# A nanobody on the helices of a Bacillales protein

The surface our nanobody covers is mostly helical, with exposed nonpolar side chains set among charged ones. It belongs to a Bacillales protein annotated as group-specific protein, and our sequence may be just one domain of it. Every structure and binding effect here comes from a model, and none should be taken as an experimental result.

Target: MKVESEKALRVKSLSQDILEHLMEDSTSYNHEDLKHVIEMLSRSVSDLATLYTDRECDHETALKGTISKMRISYNVLQYKETSKLVRKQDKYHPQP

Starting nanobody: QVQLVESGGGLAKPGGSLRLSCVATGTIDKKSLLGWYRQAPGKDRELVAEIFGDDWTRYADSVKGRFTISRDDAKNAVYLQMSDLKSEDTAVYYCNIKKLDEDDPYLDLISYWGQGTRVTVSS

Co-folded model of the target and the binder:
């Protein structure tokens, strides 16, 4: 497993963003949306476990897949039925 | 860049069916989130259905059990099968694709939208 992949650091940052959003007092979530997010994040954990156990895994491709699932999960948590709030994006995350 | 063209909208009676199609000019892959949204006159755009991969789907409560989203990656297409149509389903329906920006080292999501197809349900 690569120790200091930029994509692995992105996964860590996304996990922190998701946790921060869930801890906001003003946020209310649809029960079915939470089930969909839990499913997506569970698949992300499974992907990461596979990276750890598969010595010949293409880490770059697998981490991109993990990042996709986590960003979709974050969008679901930010989504309201009118969808106008879904446009929040992580594009403004500063680069070191 | 991805361009999306919707088709299949039209006039339907309550209880009727329509099938919407959306064809993309680029390759759709398993890392893309495909969806349908709708906007009724005077209302905000809302999610109708979305699909990721083969089997992760999400539906608005108002369409659950009546609408089905599907994908055909070989044809670069996403579909919305609409059954048991109601007057409340009258709207312009938009296709949406969210995918990772491969040129962005942060791999942010980019959304692409179609121009919409009108569905009218009236007695």
């Amino acid at each position: 497993m690569k120790v200091e992949s930029e994509k692995a650091l992105r996964v860590k940052s996304l996990s922190q963003d998701i946790l921060e959003h869930l801890m906001e007092d003003s946020t209310s979530y649809n029960h079915e949306d939470l089930k969909h997010v839990i499913e997506m994040l569970s698949r992300s954990v499974s992907d990461l476990a596979t990276l750890y156990t598969d010595r010949e895994c293409d880490h770059e491709t697998a981490l991109k897949g993990t990042i996709s699932k986590m960003r979709i999960s974050y969008n679901v948590l930010q989504y309201k039925e009118t969808s106008k709030l879904v446009r929040k994006q992580d594009k403004y995350h500063p680069q070191p | 860049q991805v361009q999306l063209v919707e088709s299949g909208g039209g006039l339907a009676k309550p209880g009727g069916s329509l099938r919407l199609s959306c064809v993309a000019t680029g390759t759709i892959d398993k890392k893309s989130l495909l969806g349908w949204y709708r906007q009724a006159p005077g209302k905000d755009r809302e999610l109708v259905a979305e699909i990721f991969g083969d089997d992760w789907t999400r539906y608005a409560d108002s369409v659950k059990g009546r609408f089905t989203i599907s994908r055909d990656d070989a044809k670069n297409a996403v579909y919305l099968q609409m059954s048991d149509l109601k007057s409340e389903d009258t709207a312009v329906y938009y296709c949406n694709i969210k995918k990772l920006d491969e040129d962005d080292p942060y791999l942010d999501l980019i959304s692409y939208w179609g121009q919409g197809t009108r569905v009218t349900v009236s007695s």

Numbering runs sequentially along each chain, without an antibody scheme. Each design is built from the template, our best sequence so far, and compared with it. Substitutions are always in the binder, and the residues they touch are the target's.

## F52V/Y106F

We begin with the binder's Phe52, in CDR2, which packs against Met40, Lys69 and Ile72. Its Tyr106, in CDR3, rests on Arg10 and makes a backbone hydrogen bond to Arg71.

Together the substitutions are predicted to diminish binding sharply, and no reliable pose emerges. Valine may be too short to replace the ring, though we cannot separate the two changes.

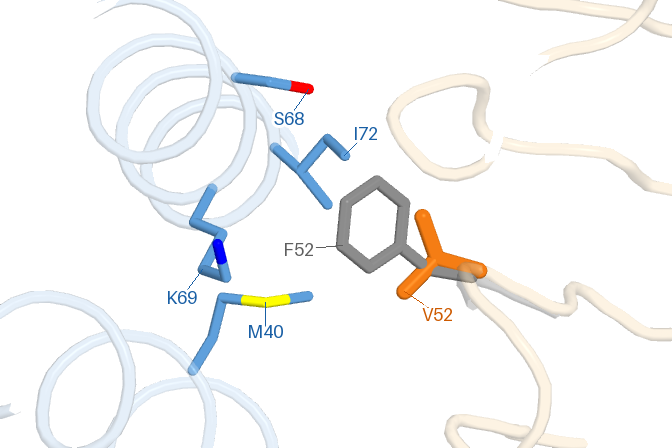
F52V overlaid on the template's pose near Met40, Lys69 and Ile72, with the old side chain gray, the new one orange and target residues blue. Each close-up shows one of several predicted models, with close polar atoms joined by dashes; the text goes by what most predictions agree on, which may be fewer bonds.

## E102D/L107K

Both positions lie in CDR3. Glu102 forms a salt bridge with Lys64, while Leu107 touches Lys7 and Ile67 and has a backbone hydrogen bond to Arg71.

This design ranks far lower, and the model cannot place it confidently. A lysine would plausibly be unwelcome among those positive target residues.

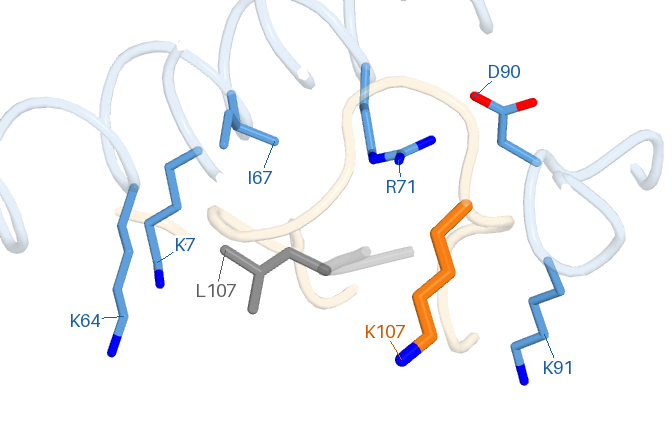
L107K overlaid on the template's pose near Lys7, Ile67 and Arg71.

## L100W/L107Q

Now Leu107 becomes glutamine, and the CDR3 residue Leu100, which lies against Ile67 and Ser68, becomes tryptophan.

Predicted affinity is lower, again without a trustworthy pose. Crowding at 100 or lost nonpolar contact at 107 could be responsible.

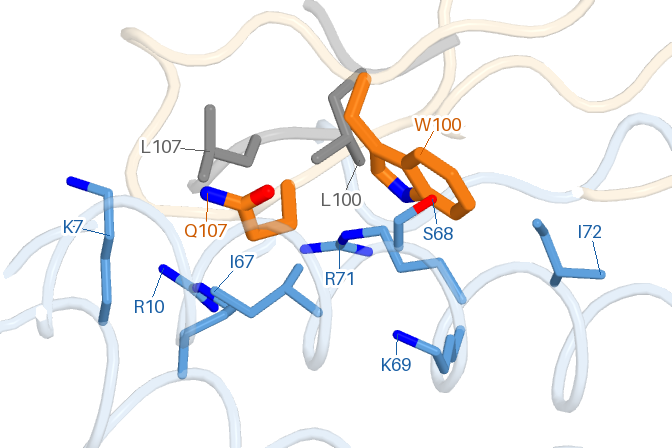
L100W/L107Q overlaid on the template's pose around Lys7, Ile67 and Ser68.

## D55Y/L107F

Asp55, in CDR2, pairs with Arg43 but also sits near the like charge of Glu39. Leu107 still covers Lys7 and Ile67.

The pair is predicted to boost binding and becomes the template. In a shifted pose, Tyr55 packs on Arg43, and Phe107 spreads across Glu6, Lys7, Arg10 and Ile67. Rings can lie along the hydrocarbon stems of charged residues, so broader packing and relief of repulsion may both help.

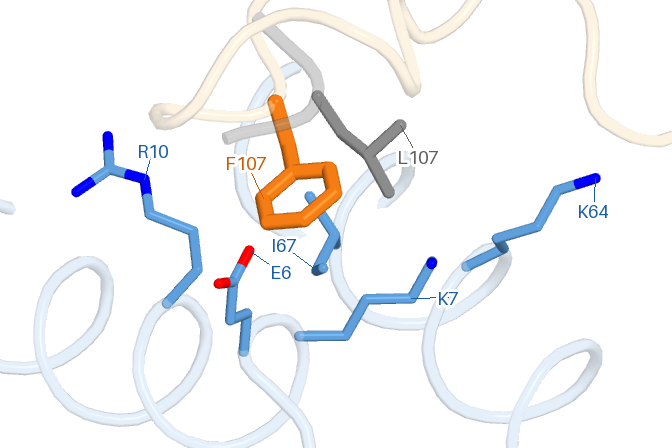
L107F beside the target's Glu6, Lys7, Arg10 and Ile67.

## L100T/E102W

In this template, Leu100 touches Lys64 and Ile67, and Glu102 keeps its salt bridge to Lys64.

Predicted affinity is essentially unchanged, so the template stays. Thr100 hydrogen-bonds to Ser68, and Trp102 lies against Lys7, Lys64 and Ile67. The new contacts may simply offset those surrendered.

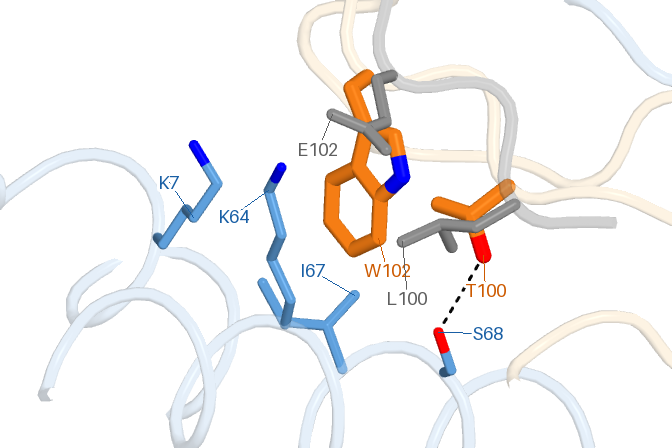
L100T/E102W with the target's Lys7, Lys64, Ile67 and Ser68.

## Y55D/W56F

We move to CDR2, where Tyr55 rests on Arg43. Its neighbor Trp56 contacts His36, Glu39, Met40, Ile72 and Val76, and hydrogen-bonds to the His36 backbone.

By the model, this design is much less likely to bind, and its pose is uncertain. Phenylalanine lacks tryptophan's ring NH, and aspartate may restore repulsion with Glu39.

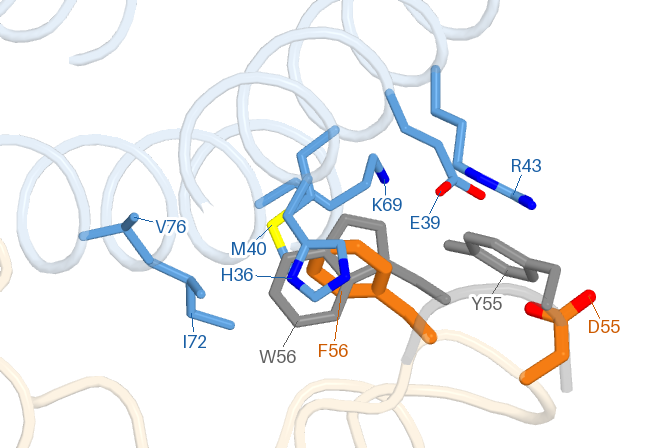
Y55D/W56F near the target's His36, Glu39, Met40 and Arg43.

## Y55F/Y112W

Here Tyr55, on Arg43, loses its hydroxyl. The binder's Tyr112, in CDR3, has no steady partner and becomes tryptophan.

The design ranks lower. Phe55 still packs on Arg43, and Trp112 finds no lasting contact. The binder's Lys31 loses touch with Thr61, but the contacts offer little explanation.

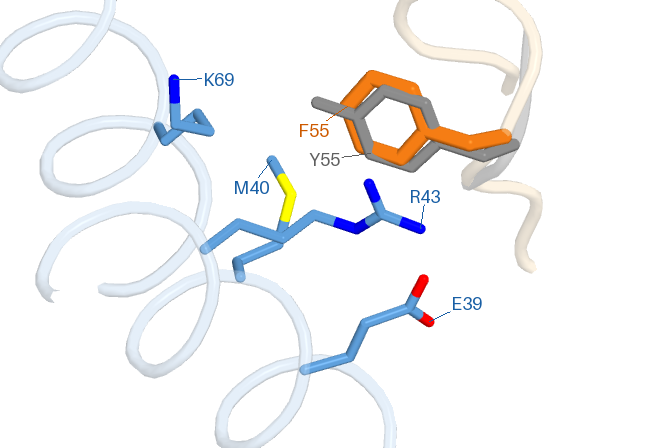
Y55F beside the target's Glu39 and Arg43.

## R58Y/Y106W

Arg58, in CDR2, forms a salt bridge with Asp33 and touches His36 and Val76. Tyr106 now makes a backbone hydrogen bond to Arg10.

The ranking hardly moves, and we keep the template. Tyr58 hydrogen-bonds to Asp33 and extends the packing to Tyr79, while Trp106 keeps the backbone bond and leans on Arg10. These gains perhaps balance the lost salt bridge.

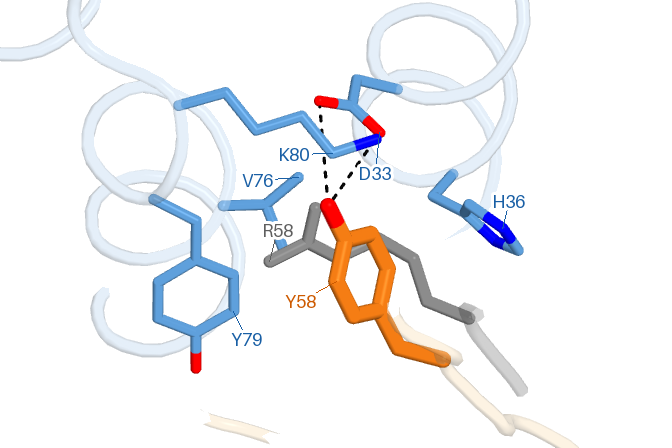
R58Y among the target's Asp33, His36, Val76 and Tyr79.

## K31F/Y106D

Lys31, in CDR1, lies against Thr61 and Gly65. We change it along with Tyr106, the backbone partner of Arg10.

Predicted affinity is higher, making this the new template. Phe31 covers Thr61, Lys64 and Gly65, Asp106 retains the backbone bond, and the binder's Asp29 gains a salt bridge to Lys64. Glycine probably leaves room for a flat ring, and both substitutions make the binder more negative opposite a positive surface.

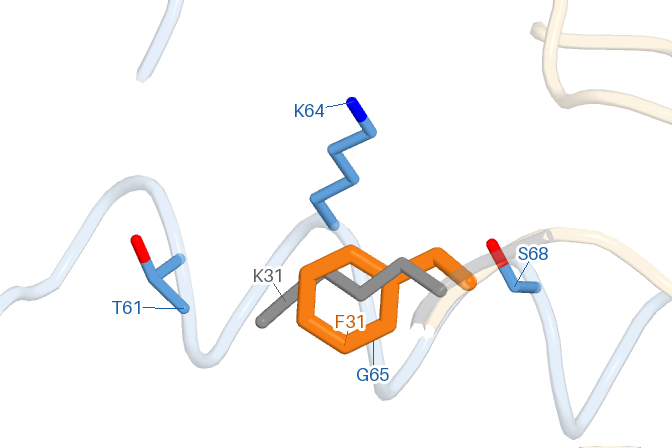
K31F against the target's Thr61, Lys64 and Gly65.

## Y55D/W56F on the updated template

We meet this pair again, with Tyr55 still on Arg43 and Trp56 spanning His36, Glu39, Met40, Ile72 and Val76.

It is predicted to destabilize the complex severely. Asp55 only grazes Arg43, and Phe56 loses Ile72, Val76 and the hydrogen bond to His36. The smaller ring seems unable to bridge the two target helices.

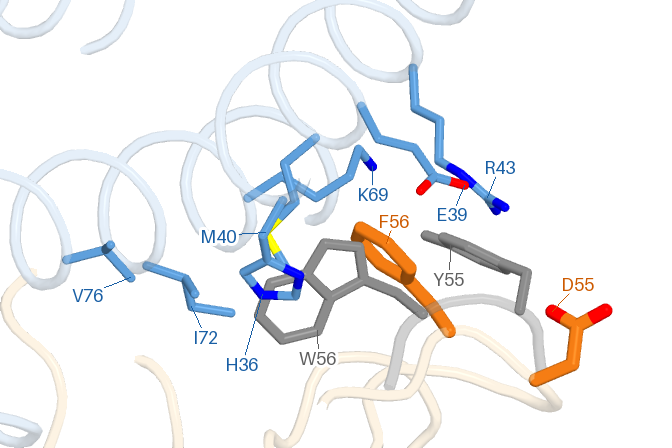
Y55D/W56F with the target's His36, Met40, Arg43, Ile72 and Val76.

## F31Q/W56V

This design replaces two rings: Phe31, over Thr61, Lys64 and Gly65, and Trp56, reaching from His36 to Val76.

Predicted affinity is far lower. Gln31 touches only Gly65. Val56 meets Glu39, Met40 and Arg43, but not His36, Ile72 or Val76. Reduced coverage at both sites is the likely cost.

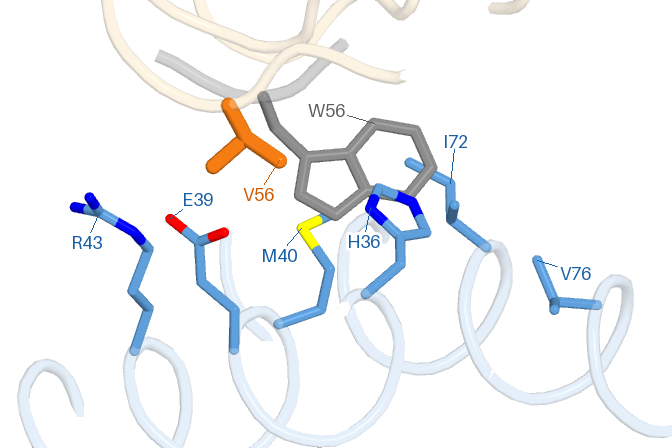
W56V near the target's His36, Glu39, Met40 and Arg43.

## F31Y/F52I

Phe31, on the Gly65 patch, gains a hydroxyl. Phe52, which touches Met40, Ser68, Lys69 and Ile72, becomes isoleucine.

The model ranks this far lower. Ile52 keeps only Ile72, Tyr31 slips off Lys64, and the binder's Asp29 loses its salt bridge. As with valine, a branched side chain at 52 may fill the site poorly, although Tyr31 could share the blame.

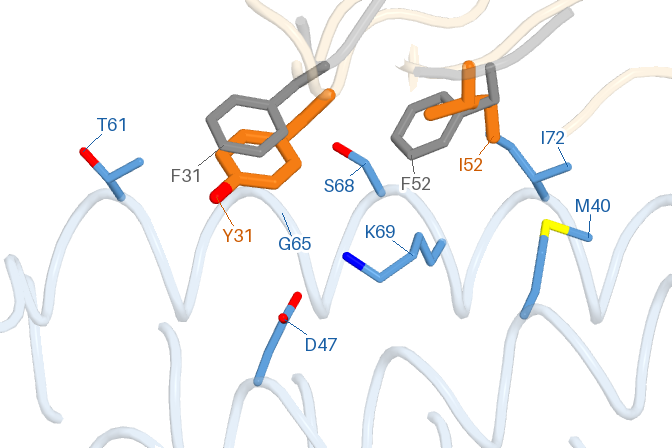
F31Y/F52I with the target's Met40, Thr61, Gly65 and Ile72.

## L100D/E102Q

Leu100 packs on Lys64 and Ile67. Glu102 now forms salt bridges with Lys7 and Lys64, though it also lies near the like-charged Glu60.

These substitutions are predicted to diminish binding. Asp100 merely brushes Ser68, and Gln102 touches Lys64 without a charge to pair with it. Apparently, moving the negative charge does not repay the lost packing and salt bridges.

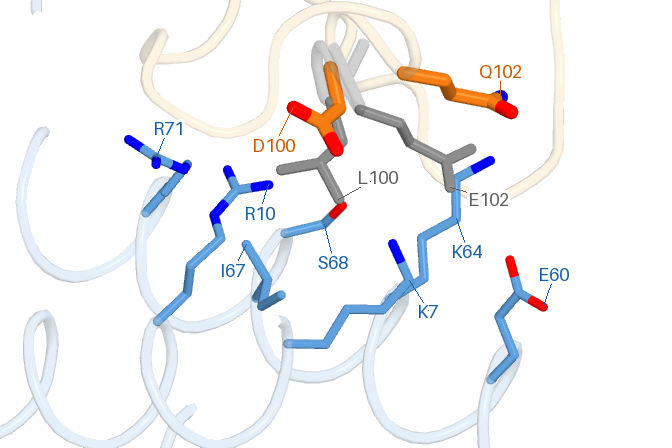
L100D/E102Q near the target's Lys7, Lys64, Ile67 and Ser68.

## F31W/L33G

In CDR1, we enlarge Phe31, over Thr61, Lys64 and Gly65, and remove the side chain of Leu33, which touches Ile72.

Binding is much less likely, by the model. Trp31 keeps the same partners, but Gly33 has no steady contact, and the binder's Trp56 loses its hydrogen bond to His36. A gap beside Ile72 or the extra bulk may unsettle the pose.

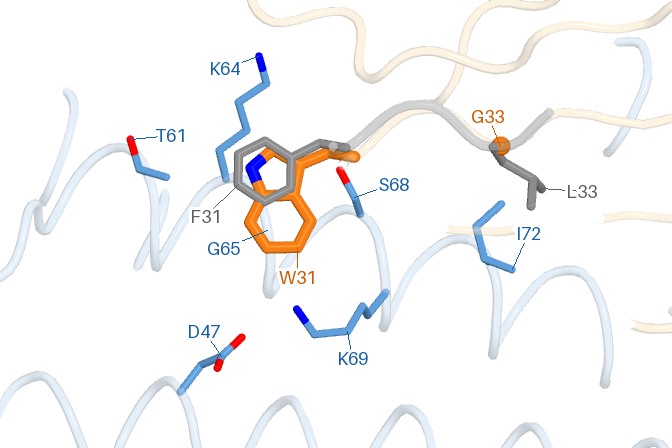
F31W/L33G with the target's Thr61, Lys64, Gly65 and Ile72.

## Y55Q/T57P

These CDR2 positions flank Trp56. Tyr55 lies on Arg43, while Thr57 makes only glancing contact with His36.

The predicted affinity is much lower. Gln55 still reaches Arg43 and Pro57 has no steady partner, but Trp56 pulls away from His36 and Met40. Proline restricts the backbone and may misalign that tryptophan.

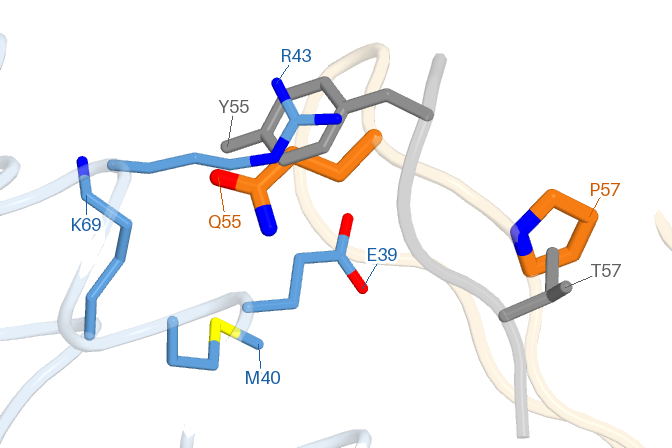
Y55Q beside the target's Glu39, Met40 and Arg43.

## F52W/Y55H

Next we exchange rings at Phe52, between Met40 and Ile72, and at Tyr55, on Arg43.

This design ranks lower. Trp52 keeps Met40, Lys69 and Ile72 and hydrogen-bonds to Ser68, whereas His55 has no stable contact. Losing Arg43 may be the cost, although the larger ring at 52 could also strain the fit.

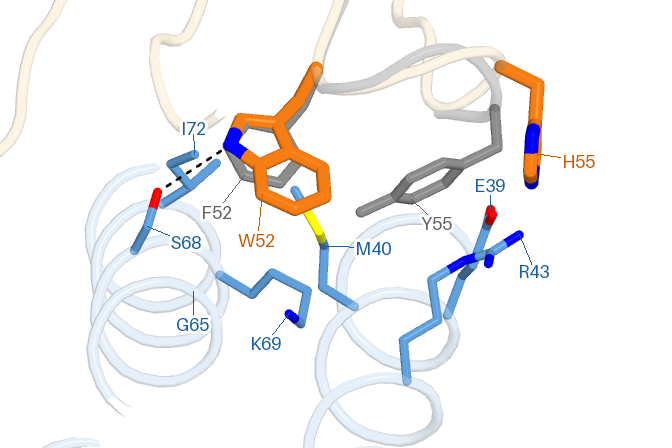
F52W/Y55H near the target's Met40, Arg43, Ser68 and Ile72.

## K98Y/S111W

Neither Lys98 nor Ser111, both in CDR3, has a steady contact with the target.

The substitutions leave predicted binding about level, so neither is kept. Tyr98 hydrogen-bonds to Arg71 and Asn75, and both new rings pack on Asp90. Meanwhile, the binder's Phe107 leaves Ile67. New contacts may bring little when the pose shifts at the expense of existing ones.

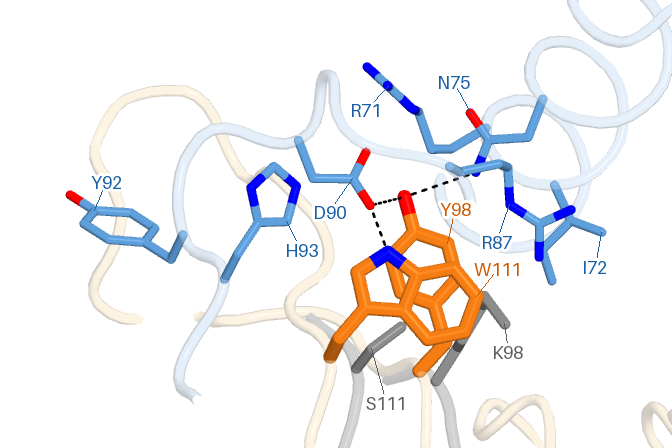
K98Y/S111W with the target's Arg71, Asn75 and Asp90.

## D29S/L100G

Asp29, in CDR1, forms a salt bridge with Lys64, and Leu100 packs against that lysine and Ile67.

The pair is predicted to destabilize the complex greatly. Ser29 has no steady partner, Gly100 scarcely reaches Arg71, and the binder's Phe31 leaves Thr61 and Lys64. Removing both charge pairing and packing probably loosens the hold around Lys64.

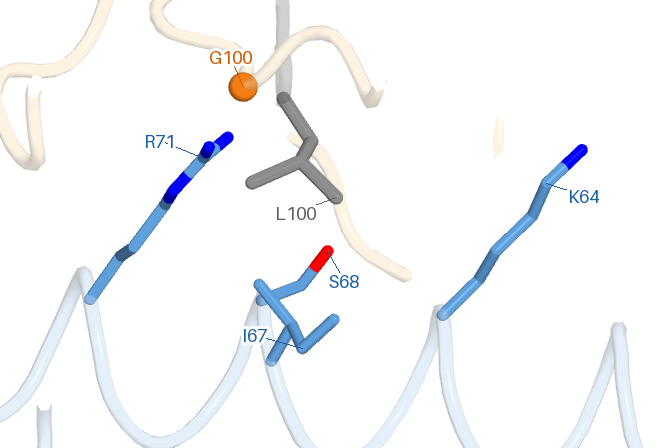
L100G near the target's Lys64, Ile67 and Arg71.

## L100M/L109F

Two CDR3 leucines change here: Leu100, on Lys64 and Ile67, and Leu109, on Arg71.

This design is more likely to bind, by the model, and becomes the template. Met100 keeps the same partners, Phe109 covers Ser68, Arg71 and Ile72, and the binder's Asp108 gains a salt bridge to Arg10. The ring's wider reach is a plausible reason, though flexible methionine may contribute.

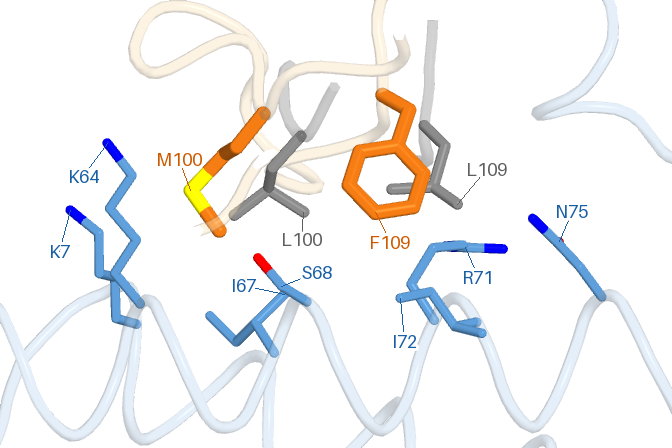
L100M/L109F among the target's Lys64, Ile67, Ser68, Arg71 and Ile72.

## What this target wants

That last design is the best overall. It carries K31F/D55Y/L100M/Y106D/L107F/L109F, ranks far higher than the start and has a confidently predicted interface.

Final nanobody: QVQLVESGGGLAKPGGSLRLSCVATGTIDKFSLLGWYRQAPGKDRELVAEIFGDYWTRYADSVKGRFTISRDDAKNAVYLQMSDLKSEDTAVYYCNIKKMDEDDPDFDFISYWGQGTRVTVSS

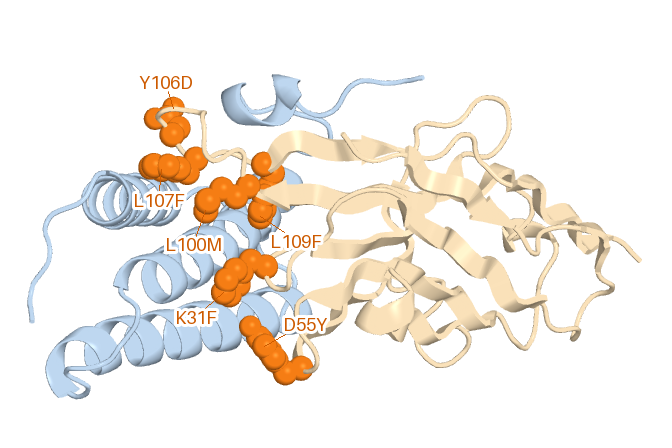
The final complex, with the target pale blue, the binder pale orange and side chains that differ from the start as orange spheres.

Because the substitutions come in pairs, each preference is an inference. The predictions favor a nonpolar center, with the binder's Leu33, Phe52, Trp56 and Phe109 around the target's Ile72, and Trp56 also hydrogen-bonded to His36. They favor further rings on the binder: Phe31 over Gly65, Tyr55 on Arg43, and Phe107 along Lys7 and Arg10. Methionine or leucine suits position 100, beside the target's Ile67.

Around that center, the favored design matches charges. The binder's Asp29, Glu102 and Asp108 meet the target's Lys7, Arg10, Lys64 and Arg71, while its Arg58 meets Asp33. Position 106 bonds through its backbone and accepts aspartate. The charges at 58 and 102 appear replaceable by rings, with no predicted gain.

The predictions argue against shrinking the binder's rings at 52 and 56, and against glycine at 33 or 100, proline at 57, and lysine or glutamine at 107. Bulk alone earns little: they favor larger side chains that extend the packing while leaving the central contacts in place.